The binder covers a broad face of strands and flanking loops on a plant-type serine-threonine protein kinase from Solanoideae. This face is rich in aromatic side chains, with aliphatic and charged ones scattered among them.

Target sequence: MLRYLEVGNNPLSGVLPNSIGNLSSTIEKLYIGDAHINGLIPKKAIFNISSLEVINFSFNNLSGRIPTTTGLHLPNLKELYLGDNQLEGEIPLFITNASKLQTLALNDNSLKGNIPNNLGNLRELQILLLHSNQLTNEPREHELKFFNSLANCRMLRYLEVSNNPLTGILPNSIGNLSSTIEKLYIGEAHINGLIPKSIGNMSDLTSLSLHGNNLVGSIPSEIGKLKLQVHIPEAICHLSNLVQLFLDGNKLSGLIPECLGNLSMLKHLYLDSNKFSSKFPLSIWKMSGILYLSVSQNSIEGEVPSDIGGLKAIVELYLSSNHFSGMIPSTSGELQNLQSLDLSNNSFLAEFHYPLPT

Starting binder, a 79-residue minibinder: DFAIEYFMNAYKKQAEKYKEKYKDEFYILSDEELKELAEELQKNYGDYEKLEKIRQKYPPGNRHLLRRLHYRLFIFQPR

This is the structural model for those sequences.
């Protein structure tokens, strides 16, 4: 009895035949990834084989739509990989009928329409990859309400929805995402508004990326009162397991929180290309475990303190295009692991002989 | 391995853009070189010193791209 078919990573070329649906009713795993396959997914072929646990068609040239009935007849399906193709149209609503799904990868296609609001029905879902498509928000909705549904996915560890024209705001309910969530990527998604304080509730996060959006530090009043109150919310410092924080390329303003220096696991901190101002936190200059720090292209002012010698592990440090002033401390010469340093386009005193890294 | 291919395809899609931006500070890897690098990084999951040692063999452009794609290699690993 045939249970496993692996033909991926071969130059097979050609189309999926309609006869692929005649595969044995005992087949559990079908791997046809990176096989130079083109053409359409046959409408009734593979997605009616009820024994299937894994379907991998990723890294091909598949075109057309994912069949709308996908999910209806897949009671055993645990993993579906359709990423890195030329698939178009909408995510099938019946996908949640495949209730054993643990991994759904639809990334890097031309999918459009909304992220379904019923994905919370996938109670075993651990990995959701929807990035690099043309997915949007509901018309006339400001909040990204699919997060409300995803809060029901209590095993969710990886959520990647970056590089889609979602165009909306992060709801306060985003903090209700599973306590097991480890990696959250919502970059280049046309996100507006604030970073919700509830983001600090996701205490297992090791990597958070909100890069390349329109995030701001204030909430406009409807009655014309504008009050700039929020920059990076201090609740983000509750993410004590955080290793990577990507907030670059937004409109965040005001102060960078001193409490970020308390994130002892943090190795990658990108705050560049924002509107941060005032002095850089003294606590961050002392982060002995940080490897990569960028605050370039902001309005940060003040001097670089001698405490910079406390960045013992720093490999790359980018401070360019700010209002830093004064002299560069001699303790910067103690940074033994430093490979790239960019201090360009600031107000440092000109008699230094420091090379400007690129 | 899905994680390896997921990483490699993203790297290759961005390699030309990174070469244009970083010029001599970005080294275009062959498919074989990239696969070996991805496998080396993946087998050192959880050992940040070793991972950084491996990445630091490359110019700043490559290191930047590798850092952005870090999570792809470890998508099936807990934490």
């Amino acid at each position: 009895m045939l249970r496993y078919l692996e033909v991926g990573n071969n130059p097979l070329s050609g189309v999926l035949p309609n006869s692929i649906g005649n595969l044995s009713s005992t087949i559990e795993k079908l791997y046809i990834g990176d096989a130079h396959i083109n053409g359409l997914i046959p409408k009734k072929a593979i997605f009616n084989i009820s024994s299937l646990e894994v379907i991998n068609f990723s890294f091909n040239n598949l075109s057309g739509r994912i069949p709308t009935t996908t999910g209806l007849h897949l009671p055993n399906l645990k993993e579906l990989y359709l990423g890195d193709n030329q698939l178009e149209g909408e995510i099938p609503l019946f996908i949640t009928n495949a209730s054993k799904l643990q991994t759904l990868a639809l990334n890097d296609n031309s999918l459009k329409g909304n992220i379904p609001n019923n994905l919370g029905n996938l109670r075993e879902l651990q990995i959701l990859l929807l990035h690099s498509n043309q997915l949007t928000n509901e018309p006339r909705e400001h909040e990204l309400k699919f997060f409300n549904s995803l809060a029901n996915c209590r095993m969710l560890r990886y959520l990647e929805v970056s590089n889609n024209p979602l165009t909306g705001i992060l709801p306060n309910s985003i903090g209700n995402l599973s306590s097991t969530i480890e990696k959250l990527y919502i970059g280049e998604a046309h996100i507006n508004g604030l970073i919700p304080k509830s983001i600090g509730n996701m205490s297992d996060l090791t990597s958070l990326s909100l890069h390349g959006n329109n995030l701001v530090g204030s909430i406009p009043s409807e009655i014309g009162k504008l009050k700039l109150q929020v920059h990076i919310p201090e609740a983000i410092c509750h993410l004590s397991n955080l290793v990577q924080l990507f907030l670059d390329g937004n409109k965040l303003s005001g102060l960078i929180p001193e409490c970020l220096g308390n994130l002892s696991m943090l190795k990658h901190l990108y705050l560049d290309s924002n509107k941060f101002s005032s002095k850089f936190p003294l606590s961050i200059w002392k982060m002995s475990g940080i490897l990569y720090l960028s605050v370039s292209q902001n309005s940060i002012e003040g001097e670089v303190p001698s405490d910079i010698g406390g960045l013992k592990a720093i490999v790359e440090l980018y401070l360019s295009s700010n209002h830093f002033s004064g002299m560069i401390p001699s303790t910067s010469g103690e940074l033994q692991n430093l490979q790239s340093l960019d201090l360009s386009n600031n107000s440092f005193l000109a008699e230094f002989h420091y090379p400007l890294p690129t | 391995d899905f994680a390896i291919e997921y990483f490699m395809n993203a790297y290759k899609k961005q390699a030309e853009k990174y070469k244009e931006k970083y010029k001599d500070e970005f080294y275009i890897l062959s498919d074989e070189e990239l696969k070996e690098l991805a496998e080396e990084l993946q087998k050192n999951y959880g050992d940040y010193e070793k991972l950084e040692k491996i990445r630091q063999k490359y110019p700043p452009g490559n290191r930047h791209l590798l850092r952005r794609l870090h999570y792809r290699l470890f998508i099936f690993q807990p934490r």

All structures and outcomes here come from computation rather than measurement, and real binding may differ. Edits are always in the binder, and each mutant is built on, and compared with, the best design so far.

There is reason to expect that p.Tyr6His + p.Pro78Ala makes binding far weaker. Tyr6, in the binder's first helix, lies against target Leu129 and hydrogen-bonds to target His131, while Pro78, in the binder's tail, only grazes the surface. The mutant cannot be placed reliably, so its contacts are unknown, but Tyr6 has more to lose.

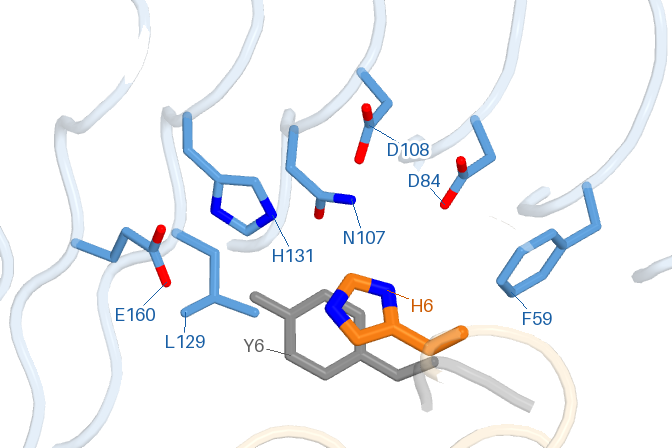
Close-up of p.Tyr6His near target Leu129 and His131, with the old side chain gray, the new one orange and target residues blue. In every panel, a dashed line is a polar contact in that particular model; the text follows the consensus of the predictions, so the two can differ.

With p.Glu5Asp + p.Lys13Arg + p.Ile75Val, predicted affinity decreases. Binder Lys13 forms salt bridges with target Asp84 and Asp108, but arginine keeps only Asp108. In the tail, the shorter valine stays on target Tyr158 and lets go of Ile127 and Leu129. Asp5 still rests on target Phe59. Either loss could matter.

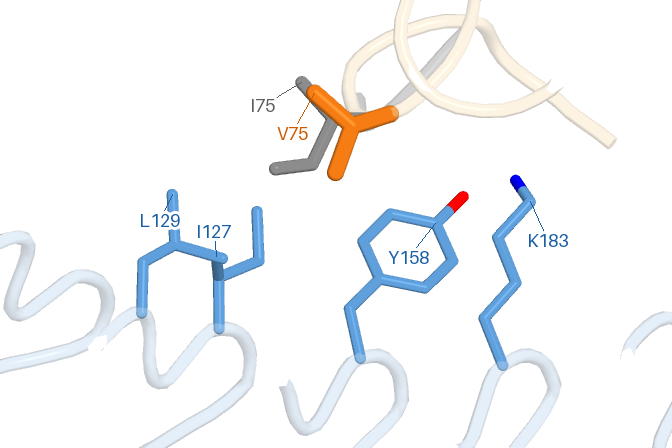
p.Ile75Val beside target Ile127, Leu129 and Tyr158.

Next is p.Ile75Val + p.Arg79Lys. Predicted verdict: loss. Valine again misses target Leu129, suggesting that isoleucine's extra carbon helps fill this hydrophobic patch. However, the binder's last residue also gives up a backbone hydrogen bond to target Glu182, though its salt bridge to Asp204 survives.

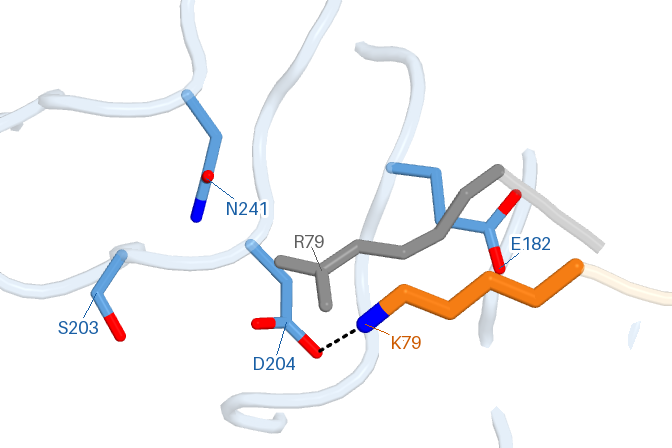
p.Arg79Lys beside target Glu182 and Asp204.

We can expect p.Tyr6Arg + p.Arg72Lys + p.Phe74Gln to weaken binding greatly. No dependable placement emerges. Binder Arg72 and Phe74, in the fourth helix, have little contact to lose, so suspicion falls on exchanging the Tyr6 ring for a charge beside target Leu129.

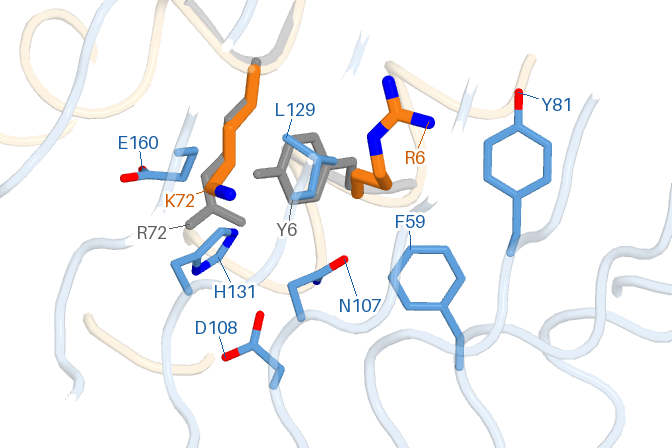
p.Tyr6Arg and p.Arg72Lys laid onto the earlier design's pose, near target Leu129, His131 and Glu160.

Following p.Glu52Arg + p.Arg67Tyr + p.Phe74Met, modelled affinity falls. Binder Glu52, in the third helix, contacts target Leu291 and Tyr292, and arginine there leaves both. In the fourth helix, Tyr67 lies on target His268 and Tyr292 as Arg67 does, but lacks its salt bridge to Glu316 and hydrogen bond to Tyr270. Met74 finds no lasting partner.

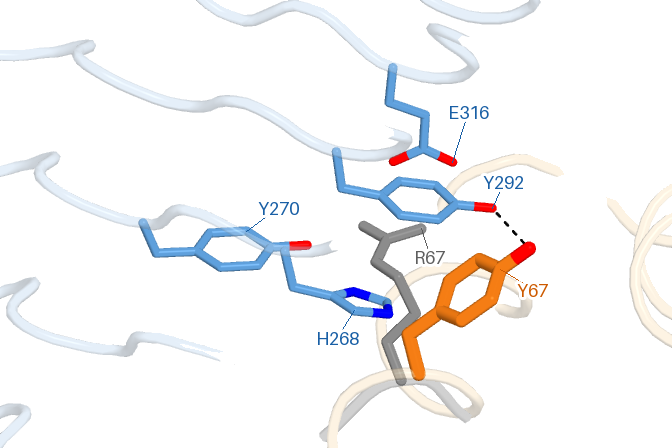
p.Arg67Tyr among target His268, Tyr270, Tyr292 and Glu316.

Now take p.His64Asp + p.Arg67Met. Computed verdict: gain. Methionine keeps the packing on target His268 and Tyr292, and its backbone hydrogen-bonds to Gln244. Asp64 just brushes target Tyr270, where histidine has no stable contact. The salt bridge from position 67 is gone here too, so it appears dispensable, and the contacts do not fully explain the gain. Both edits are carried forward.

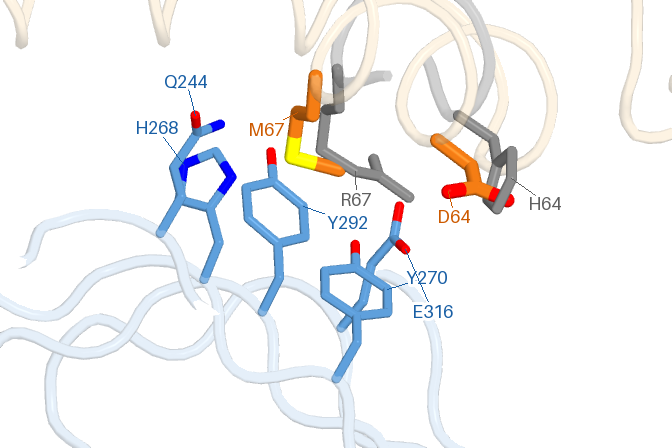
p.Arg67Met and p.His64Asp near target Gln244, His268, Tyr270 and Tyr292.

The expectation for p.Lys13Gln + p.Phe74Glu + p.Ile75Ala is weaker binding. Neutral glutamine forfeits the salt bridges to target Asp84 and Asp108, and little alanine no longer reaches Ile127. Glu74 gains a salt bridge to target Lys183, evidently not enough to compensate.

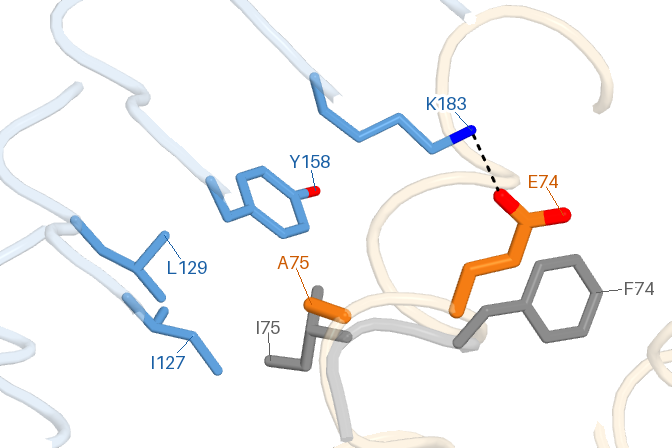
p.Ile75Ala and p.Phe74Glu near target Ile127, Tyr158 and Lys183.

After p.Tyr71His + p.Phe74Glu, predicted affinity increases. Binder Tyr71 sits among target Tyr158, Lys183 and Tyr185 and hydrogen-bonds to Glu160. Histidine, a smaller ring with polar nitrogens, keeps all this and adds hydrogen bonds to both tyrosines. Glu74 again pairs with target Lys183, this time with binder Lys13 and Ile75 intact. Either edit could be responsible, and both are kept.

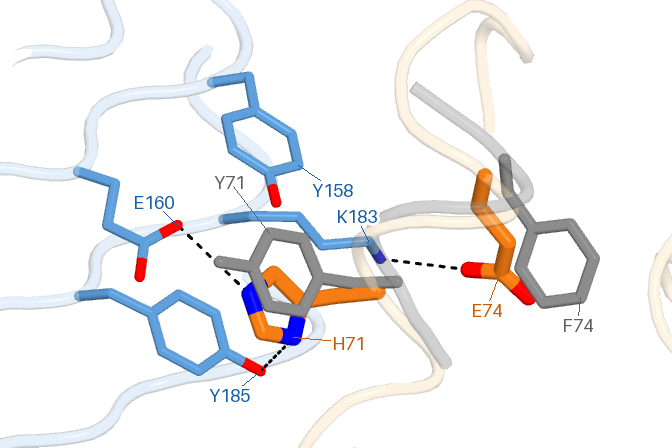
p.Tyr71His and p.Phe74Glu beside target Tyr158, Glu160, Lys183 and Tyr185.

Consider p.Tyr6Arg + p.Arg68Tyr + p.Phe76Tyr. Predicted verdict: heavy loss. The binder has no trustworthy placement, as with the earlier Arg6 mutant. Other causes are possible, since Arg68 supplies a salt bridge to target Asp248, and Phe76 nestles against target Tyr81 and Ile127, where an added hydroxyl might fit poorly.

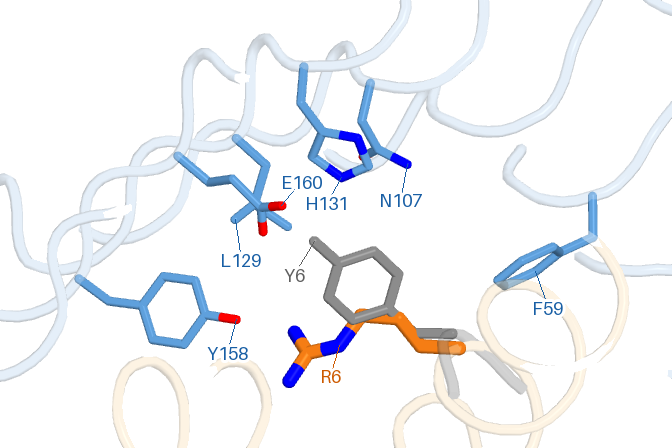
p.Tyr6Arg laid onto the earlier design's pose, near target Leu129 and His131.

There are grounds to expect that p.Tyr6Thr + p.Glu52Ile makes binding much weaker. Short threonine loses target Leu129 and only skims His131. Ile52 settles on target Leu291 and Val315 but drops the hydrogen bond to Tyr292. The space vacated at position 6 is a plausible cause.

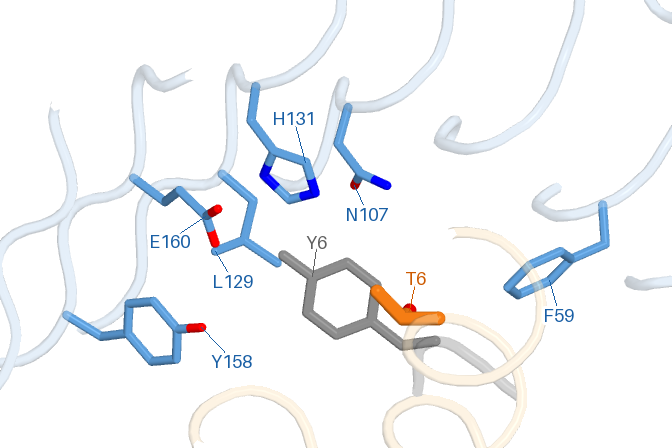
p.Tyr6Thr near target Phe59, Asn107, Leu129 and His131.

With p.Tyr6Met + p.Pro78Arg, computed affinity is roughly maintained. Methionine loses target His131 but still packs against Leu129, which suggests that hydrophobic reach matters more at position 6 than the hydrogen bond. Arg78 brings a like charge close to target Arg157, and binder Ile75 slips off Ile127 and Leu129, while Phe2 gains packing elsewhere. The best design so far stands.

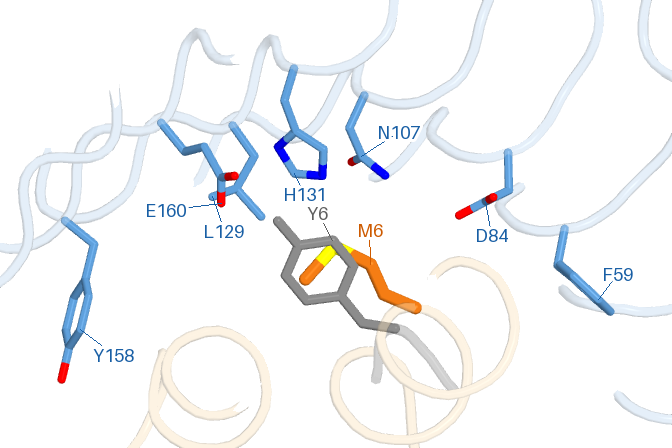
p.Tyr6Met near target Leu129 and His131.

Then comes p.Glu5Lys + p.Met67Arg + p.Pro78Lys. Modelled verdict: gain. Binder Glu5 sits close to target Asp34, and lysine turns that repulsion into a salt bridge while staying on Phe59. Restored Arg67 recovers target Glu316 and Tyr270 and keeps the backbone bond to Gln244. Lys78 leans on target Arg157. All are carried forward, with the credit undivided. The return of arginine hints that Asp64 may have contributed to the earlier gain.

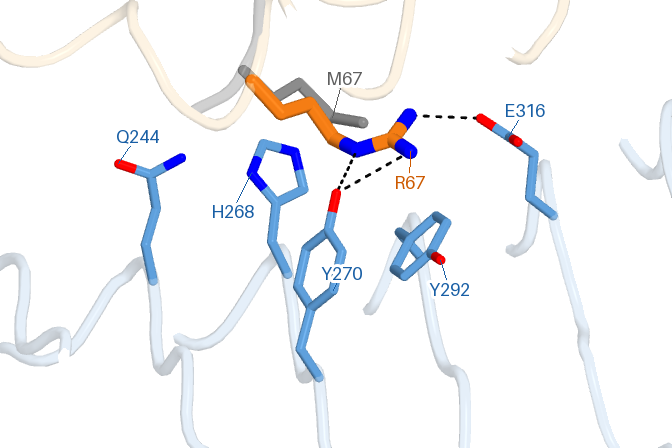
p.Met67Arg among target Gln244, His268, Tyr270, Tyr292 and Glu316.

We should expect p.Phe2Leu + p.His71Phe + p.Arg72Leu to make binding far weaker. Leu2 keeps target Phe59 and Tyr81 but falls short of Leu129. Phe71 cannot make histidine's hydrogen bonds to target Tyr158 and Glu160, and Leu72 abandons the salt bridge that Arg72 now makes to Glu160. Crowding that carboxylate with a nonpolar ring while removing its partners is probably costly.

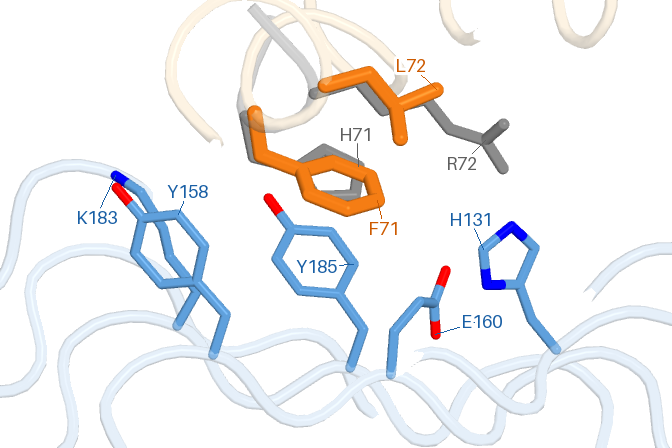
p.His71Phe and p.Arg72Leu near target Tyr158, Glu160 and Tyr185.

Following p.Lys5Arg + p.Arg67Tyr + p.Ile75Tyr, predicted affinity drops. Arg5 preserves the salt bridge to target Asp34. Tyr67 offers target Glu316 a hydrogen bond in place of a salt bridge and loses Tyr270. Bulky Tyr75 leaves target Ile127 for Lys183 and Glu160, and binder His71 loses its hydrogen bond to Tyr158, perhaps through crowding.

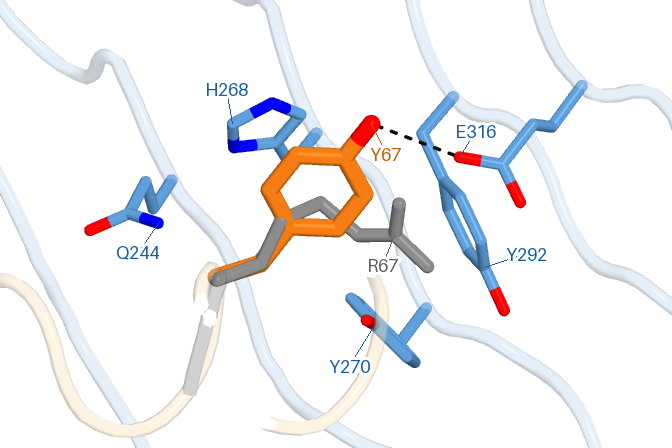
p.Arg67Tyr beside target His268, Tyr270, Tyr292 and Glu316.

Take p.Tyr6Gln + p.Arg55Tyr. Predicted verdict: loss. Glutamine hydrogen-bonds to target Asn107 but leaves Leu129 and His131. Binder position 55 has little target contact before or after, so lost packing at position 6 is the likelier explanation.

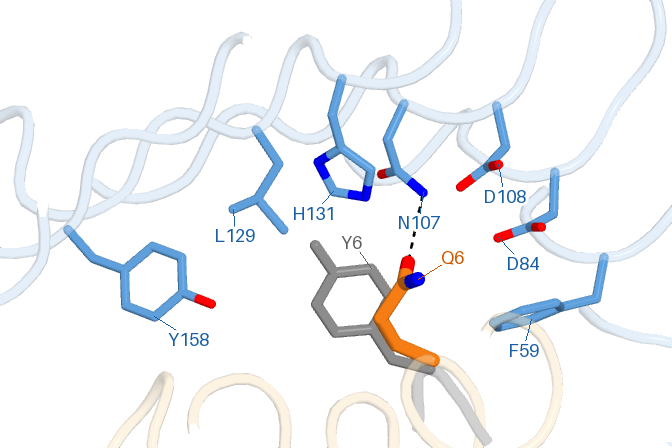
p.Tyr6Gln near target Asn107, Leu129 and His131.

The best design overall carries p.Glu5Lys + p.His64Asp + p.Tyr71His + p.Phe74Glu + p.Pro78Lys relative to the start. It is predicted to bind far better, with a confidently modelled interface.

Final binder: DFAIKYFMNAYKKQAEKYKEKYKDEFYILSDEELKELAEELQKNYGDYEKLEKIRQKYPPGNRDLLRRLHHRLEIFQKR

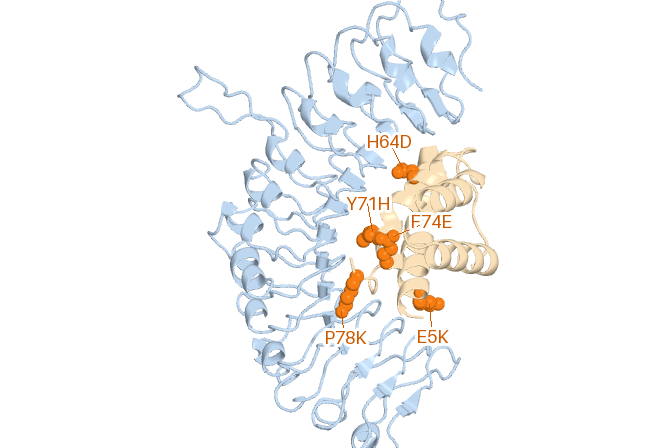
The whole final complex, with the target pale blue, the binder pale orange and side chains that differ from the start as orange spheres.

The predictions favor covering the target's hydrophobic patch of Phe59, Tyr81, Ile127, Leu129 and Tyr158 with binder Phe2, Tyr6, Ile75 and Phe76. Position 6 appears to need a large side chain that packs on Leu129, with methionine tolerated, and isoleucine seems the best fit tried at 75.

Around that patch, they favor complementary charges: binder Lys5 for target Asp34, Lys13 for Asp84 and Asp108, Arg63 for Glu316, Arg68 for Asp248, Arg72 for Glu160 and Glu74 for Lys183. Binder position 71 suits a hydrogen-bonding ring beside target Glu160. Position 67 suits a long, flexible arginine or methionine across target His268 and Tyr292, with binder Asp64 hydrogen-bonding to Tyr270 nearby.

They disfavor short, charged or strongly polar replacements at binder position 6, smaller or bulkier residues at 75, tyrosine at 67, and leaving target Glu160 without polar partners. Since every mutant combines edits, each of these preferences remains an inference.